# Minibinder design against a cyanobacterial carrier domain-containing protein

The target is a carrier domain-containing protein from Cyanobacteriota.

Target sequence: MKIQNQTTESNTNASSITTEDIQAWLVSYLAELLEISPEKIDVKVNFDRYGLDSSAAISLLSDLSVYIGCDIDPDSLYHYPTIERLTRYLGELEEITL

Starting binder sequence: SEYFYFKRNGYRYLFYLFEKDGKYYLRGYRFDRNGNVTKGELEITEEEAEILEEIKDPPDEDLTEEEAFEKFKEIFGDEFFANA

The two are predicted to dock like this:
């Protein structure tokens, strides 16, 4: 018998989102935006290497802020230019703003 | 560690197959168009992991994207998948 541990969440709250969840969201977002397989998304590659222009970057951060349920500094992609860095920052920020 | 991505019935599904401490796990995310996310995770058998690892990107002619999605439904459980 399979034992299934399943958590169903409609939009995030701070206590249930992990950095892995944010990374999965970003990978899914980029895969959809770029129309490529998610395994071609490297979390250590700068967003600009994927051709993400300023308009797309703004949209990405806006959509991400809805997902995690908190405001994101519009300069975040400048300071954290990869999925890995951005997810680490956001995971730490979520803990701090409790 | 591998991601698998499907779009069905207005939902996007991302599955992540991984191994931890000699056990295999499948984590699933279901994203709707309104920004809602549903997450599930379960331990799977080595045999089930091998079945999923054989799914190609790009798929070969013998295993379509629809057939691959049905294998994820079989292994992960039908209740995770929306039909609307």
């Amino acid at each position: 018998m399979k034992i299934q541990n399943q958590t169903t969440e409609s939009n995030t709250n701070a206590s249930s989102i992990t950095t892995e969840d944010i990374q999965a969201w970003l990978v899914s977002y980029l895969a959809e935006l770029l129309e490529i397989s998610p395994e071609k998304i490297d979390v250590k590659v700068n967003f600009d290497r994927y051709g993400l222009d300023s308009s797309a970057a703004i949209s990405l951060l806006s959509d991400l802020s809805v997902y995690i349920g908190c405001d994101i500094d519009p300069d975040s992609l400048y300071h954290y230019p990869t999925i890995e860095r951005l997810t680490r920052y956001l995971g730490e920020l979520e803990e701090i703003t409790l | 560690s591998e991601y698998f991505y499907f779009k069905r019935n207005g939902y996007r599904y991302l599955f992540y197959l991984f191994e931890k401490d000699g056990k295999y796990y499948l984590r699933g995310y279901r994203f709707d168009r309104n920004g809602n996310v549903t997450k599930g995770e379960l331990e799977i058998t080595e045999e089930e992991a091998e079945i999923l690892e054989e799914i190609k990107d790009p798929p070969d002619e013998d295993l379509t994207e629809e057939e691959a999605f049905e294998k994820f439904k079989e292994i992960f459980g039908d209740e995770f998948f929306a039909n609307a």

All structures and binding outcomes here are computed by a model rather than measured.

## The binder's tail and sheet

Round 1 makes the swaps E79A and F80L, and predicted binding is reduced. In the starting design, Glu79 and Phe80 lie in the binder's tail loop and only graze target Gln6. Such faint contacts do not explain the loss, and the variant cannot be placed on the target with confidence. The starting design remains the parent.

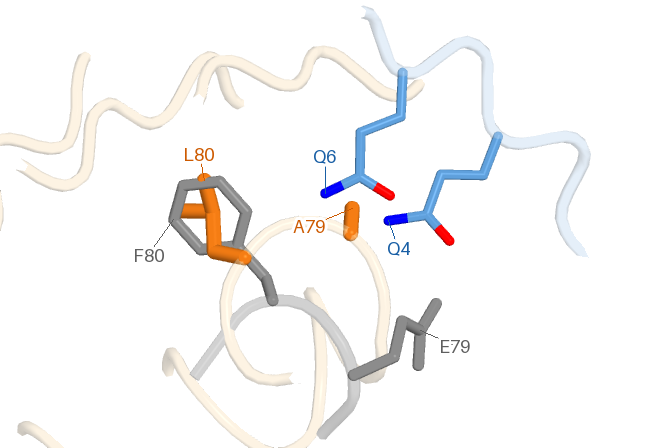
E79A and F80L near target Gln4 and Gln6, with the variant laid onto the parent's pose, old side chains gray, new ones orange and target residues blue. Only one of the repeated predictions is pictured each time, with dashes for its possible hydrogen bonds; the text follows the consensus of the predictions, so the two can differ.

Round 2 combines Y29W and V37M, giving a better predicted binder that becomes the parent. On the binder's third strand, Tyr29 hydrogen-bonds to target Asp21 and rests against Asp21 and Ala24. Trp29 keeps the hydrogen bond and spreads its larger ring over Glu20 and Ala24. On the fourth strand, Val37 meets only target Tyr67, whereas the longer Met37 also reaches Asp21.

The binder's first strand adjusts too. Its Tyr3 loses target Val27 but gains a backbone hydrogen bond to Glu39, and its Tyr5 exchanges a hydrogen bond to target Glu32 for packing against Ser28 and Ala31. Fuller coverage of the target helix may explain the gain, though neither swap can be credited alone.

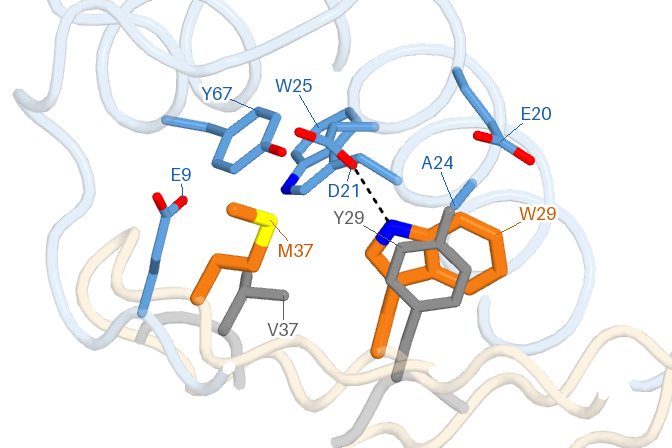
Y29W and V37M with target Glu9, Glu20, Asp21, Ala24, Trp25 and Tyr67.

In round 3, Y3R and Y5F together are predicted to impair binding severely. Both of the parent's first-strand tyrosines lean on target Pro38. Tyr3 also hydrogen-bonds to Gln23, while Tyr5 covers Ser28, Ala31 and Glu32. Arginine gives up a ring that suits proline packing, and phenylalanine drops a hydroxyl. Either could matter, but the variant has no reliable pose to examine, and both tyrosines stay.

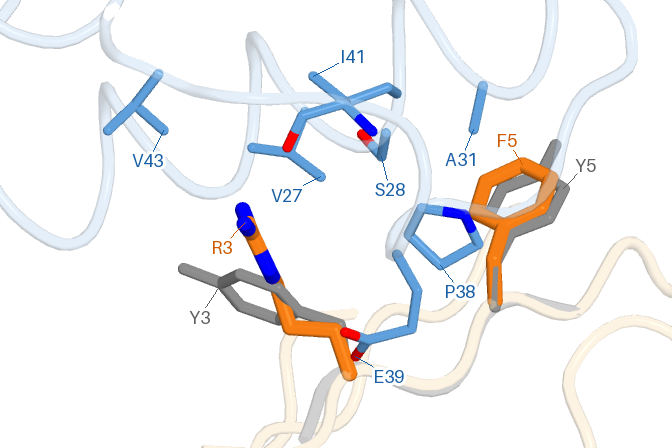
Y3R and Y5F, laid onto the parent's pose, near target Val27, Ser28, Ala31, Pro38 and Glu39.

## Target Glu32 and the binder's fourth strand

Round 4 tests K7E, which scores far below the parent. Lys7, on the binder's first strand, forms a salt bridge with target Glu32. Glu7 still touches that residue but sets one negative charge beside another, the likely cause of the drop. Binder Asp57 also loses its hold on target Ser37, and new contacts with target Lys2 and Ile3 do not compensate. Lys7 is retained.

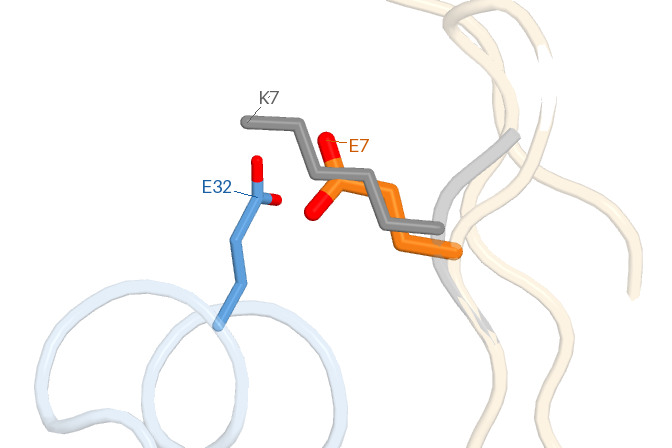
K7E beside target Glu32.

With M37Y in round 5, predicted binding is sharply reduced. The parent's Met37 lies against target Asp21 and Tyr67, while the tyrosine variant finds no dependable pose. A rigid ring may be unable to settle where a flexible methionine fits. Met37 stays.

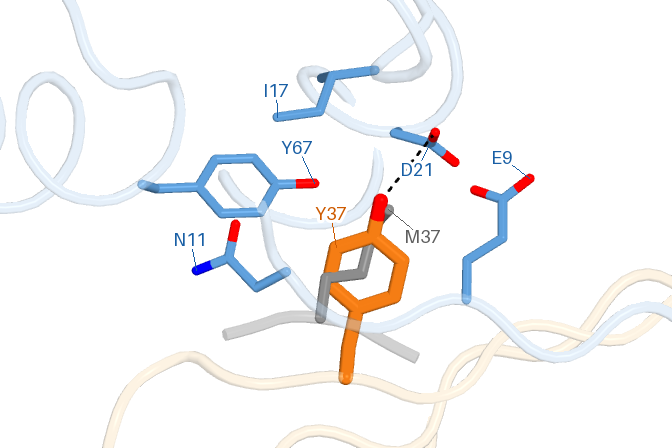
M37Y among target Glu9, Asn11, Ile17, Asp21 and Tyr67.

Round 6 pairs L42V with L63M, and predicted binding is improved. Leu42, on the binder's fourth strand, packs against target Gln4, while the smaller Val42 merely brushes Gln4, Asn5 and Gln6. Binder position 63 sits in a loop and has no lasting target contact as either residue. The contacts do not account for the gain, but both swaps are carried forward.

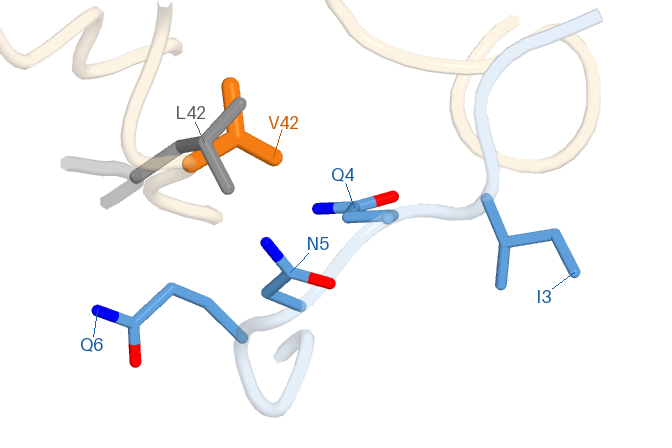
L42V alongside target Ile3, Gln4, Asn5 and Gln6.

Round 7 applies K7E to this new parent, and the result is a poorer predicted binder. The salt bridge and packing with target Glu32 give way to a close approach of like charges, and added contact between binder Thr38 and target Thr8 does not make up for it. A loss in both backgrounds supports a charge explanation, and Lys7 is kept.

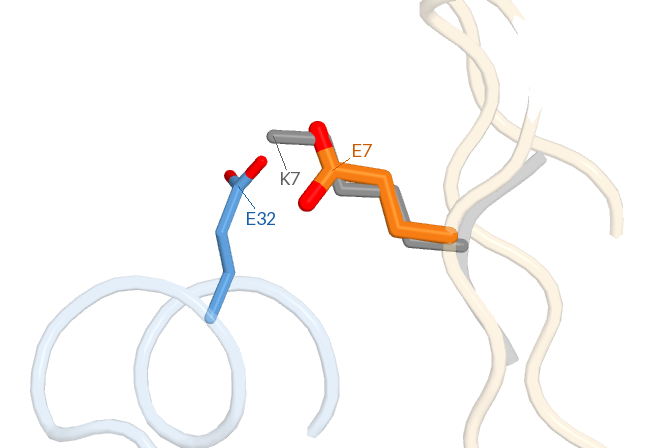
K7E and target Glu32.

The round 8 swaps, E41A and E48Y, score below the parent. Glu41 on the binder's fourth strand lightly touches target Gln4 and Gln6, and Glu48 in its first helix forms a salt bridge with target Lys2. Neither replacement keeps a steady contact. Packing of binder Arg12 on target Ser28 and of binder Arg27 on target Glu20 also disappears. The lost charge pair is a plausible contributor, although it is not tested alone. Both swaps are dropped.

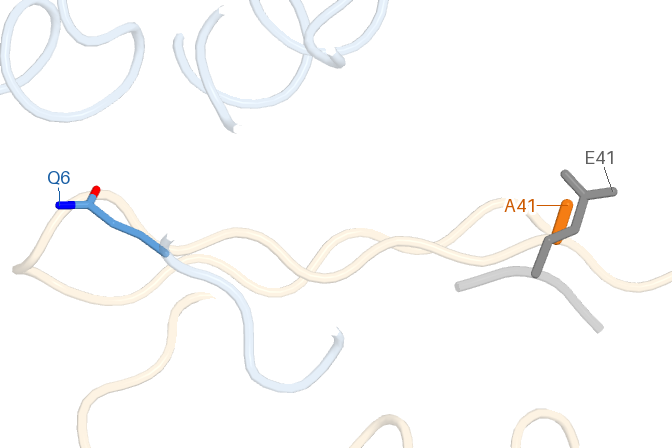
E41A near target Gln6.

## Around target Pro38 and Glu39

Round 9 introduces L14R and T38G, which are predicted to impair binding greatly. Leu14, on the binder's second strand, fills a nonpolar patch formed by target Ala24, Val27 and Pro38. Binder Thr38 only skims target Thr8, Glu9 and Ser10. Arginine could bury a charge in the patch, and glycine could loosen the fourth strand, but no trustworthy pose emerges and the effects cannot be separated. The parent stands.

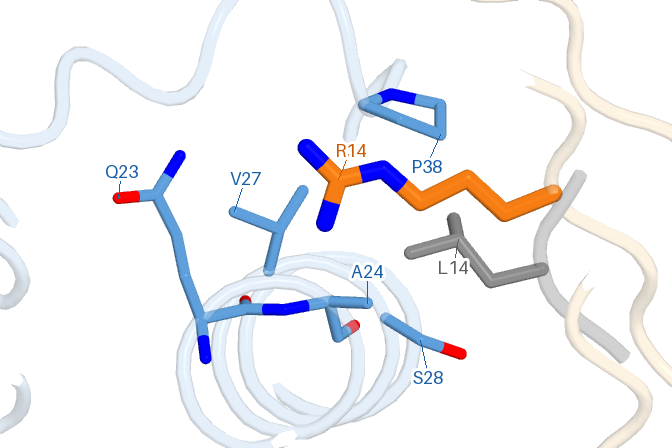
L14R facing target Gln23, Ala24, Val27, Ser28 and Pro38.

Round 10 makes the single swap E2R, which scores above the parent and replaces it. Glu2, at the start of the binder's first strand, hardly reaches target Glu39, whereas Arg2 packs against it. No salt bridge appears, so the benefit probably comes from closer contact and from having a positive rather than a negative charge near an acidic residue.

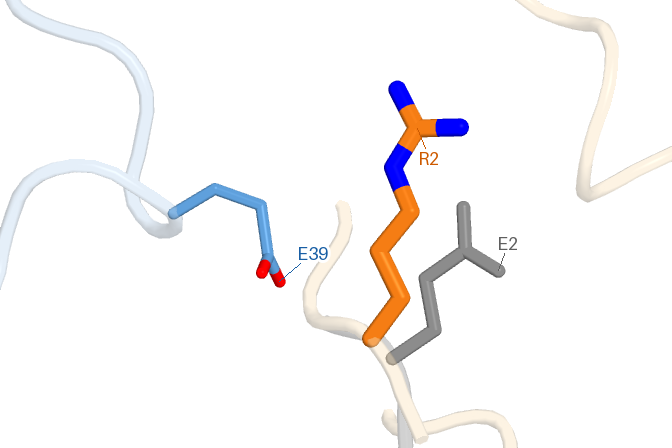
E2R next to target Glu39.

For L14F with E79M in round 11, predicted binding is much reduced. Phe14 keeps the leucine's contacts with target Ala24, Val27 and Pro38 and adds Ser28, but its neighbors lose ground. Binder Tyr3 gains packing on target Glu39 yet loses its hydrogen bond to Gln23, while binder Tyr5 leaves Ala31 and binder Phe31 leaves Ser28. The larger ring may be crowding the interface. However, Met79 also gives up the packing that Glu79 now makes on target Met1 and Ile3, so the cause is uncertain. Neither swap is kept.

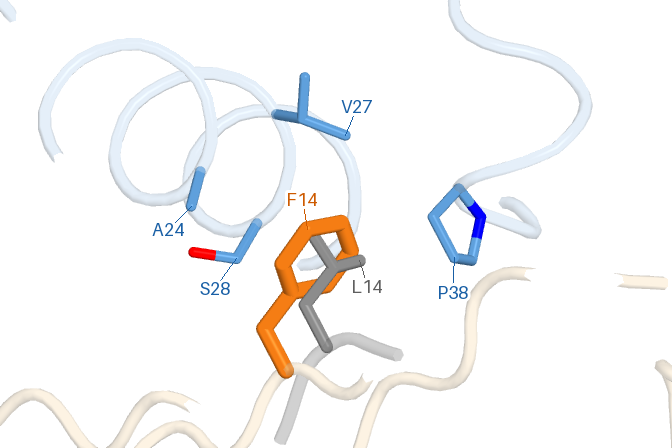
L14F against target Ala24, Val27, Ser28 and Pro38.

Round 12 brings R2D and M37V, yielding a far poorer predicted binder. In the parent, Arg2 meets target Glu39, and Met37 pairs its backbone with target Glu9 while packing on Glu9, Asp21 and Tyr67. The variant's placement is unreliable. Aspartate presumably restores an unfavorable charge and valine shortens the reach, though the share of each is unknown. Arg2 and Met37 remain.

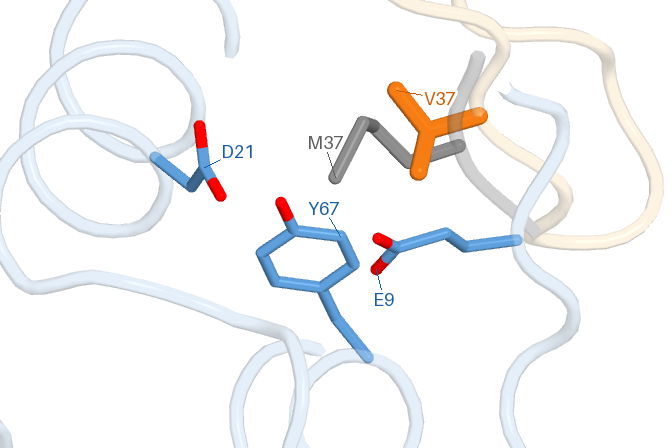
M37V with target Glu9, Asp21 and Tyr67.

In round 13, Y5W and F80N score far below the parent and are discarded. Trp5 retains target Ala31, Glu32 and Pro38 but not Ser28. Nearby, binder Tyr3 loses its hydrogen bond to target Gln23, and binder Leu14 and Phe31 lose Val27 and Ser28, respectively. The resemblance to round 11 suggests that this surface has little room for extra bulk. Asn80 also abandons Phe80's packing on target Ile3, which may contribute.

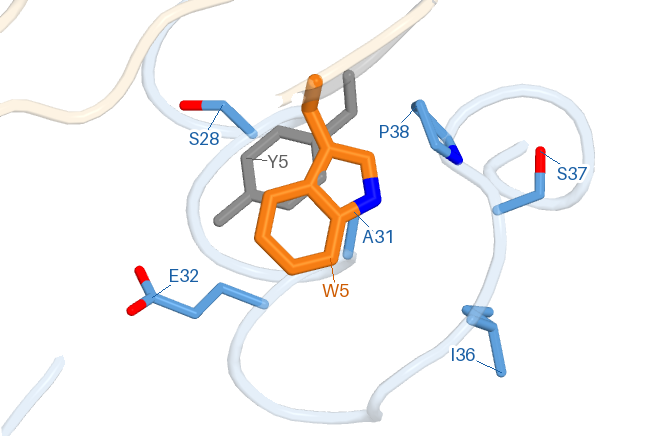
Y5W near target Ser28, Ala31, Glu32, Ile36, Ser37 and Pro38.

## The target's N-terminal strand and Tyr67

Round 14 tries E41V alone, and it is predicted to impair binding. Binder Glu41 now makes backbone hydrogen bonds with target Gln4 and Asn5, joining the two strands edge to edge. Val41 is left just grazing Asn5. Valine usually suits strands, but here the side-chain change appears to disturb the pairing. Glu41 stays.

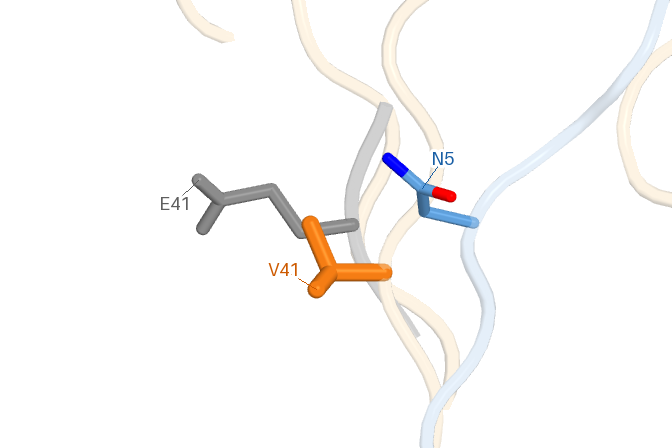
E41V beside target Asn5.

Round 15 combines F4L and F31L, and predicted binding is greatly reduced. Phe4, on the binder's first strand, has only marginal contact with target Pro38. Phe31, on the third, spans target Ala24, Trp25, Ser28 and Tyr67. The variant cannot be positioned confidently. Losing a broad ring beside the target's aromatic residues is a reasonable explanation, though Phe4 may also support the binder's fold. Both phenylalanines are retained.

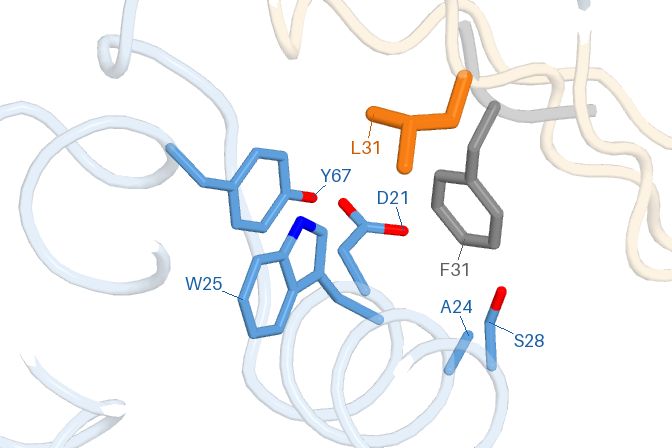
F31L among target Asp21, Ala24, Trp25, Ser28 and Tyr67.

Round 16 tests M37R, a much poorer predicted binder than the parent. Arg37 preserves the backbone pairing with target Glu9 and the packing on Glu9 and Tyr67. It even adds a salt bridge to Glu9 and contact with Ile17, while binder Val42 picks up target Gln4. What it loses is Asp21. An exposed salt bridge may be poor compensation for a flexible, uncharged side chain fitted between Asp21 and Tyr67. Met37 is kept.

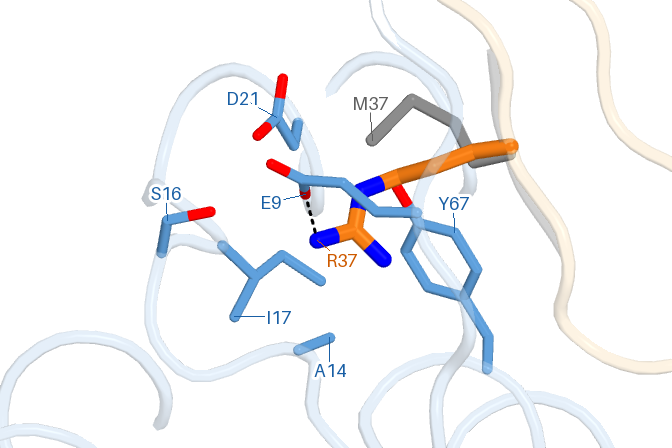
M37R with target Glu9, Ala14, Ser16, Ile17, Asp21 and Tyr67.

## The resulting complex

The best design is the round 10 variant, carrying E2R, Y29W, V37M, L42V and L63M. It is a far better predicted binder than the start, and its interface is modelled with confidence.

Final binder sequence: SRYFYFKRNGYRYLFYLFEKDGKYYLRGWRFDRNGNMTKGEVEITEEEAEILEEIKDPPDEDMTEEEAFEKFKEIFGDEFFANA

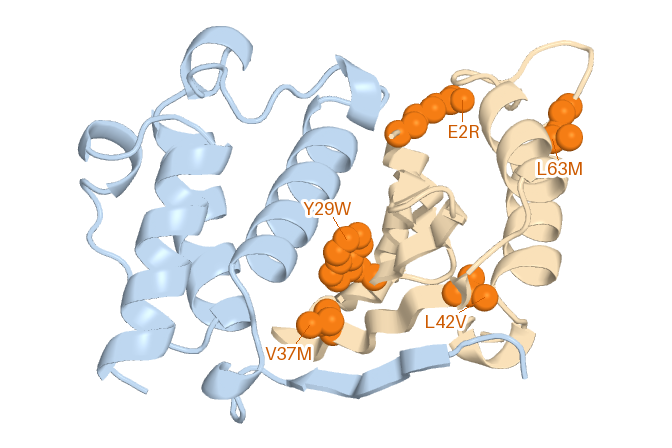
The whole complex, with the target pale blue, the binder pale orange and side chains that differ from the start as orange spheres.

## What the target wants

The predictions favor a binder sheet laid across the target helix from Glu20 to Glu32, with closely fitted side chains. Binder Leu14 covers target Ala24, Val27 and Pro38, with Tyr3 and Tyr5 also on Pro38. Phe31 meets target Trp25 and Tyr67, and Trp29 covers Glu20 and Ala24 while hydrogen-bonding to Asp21. Much of this evidence comes from paired swaps. At binder position 37, methionine is preferred over tyrosine and arginine in direct comparisons.

The acidic target residues around this core favor positive partners. Single swaps support Lys7 by target Glu32 and Arg2 by target Glu39. The final model adds salt bridges from binder Arg12 and Arg33 to Glu32, Arg27 to Glu20, and Lys39 to Asp21.

Along the edge, the predictions favor preserving the backbone pairing of binder Met37, Lys39 and Glu41 with the target strand from Gln4 to Glu9, and they tentatively support keeping binder Glu79 and Phe80 against target Ile3. They argue against acidic side chains facing target Glu32 or Glu39 and against valine at binder position 41. Less conclusively, they also discourage larger rings at binder positions 5 and 14, a charge at 14 and a smaller side chain at 31.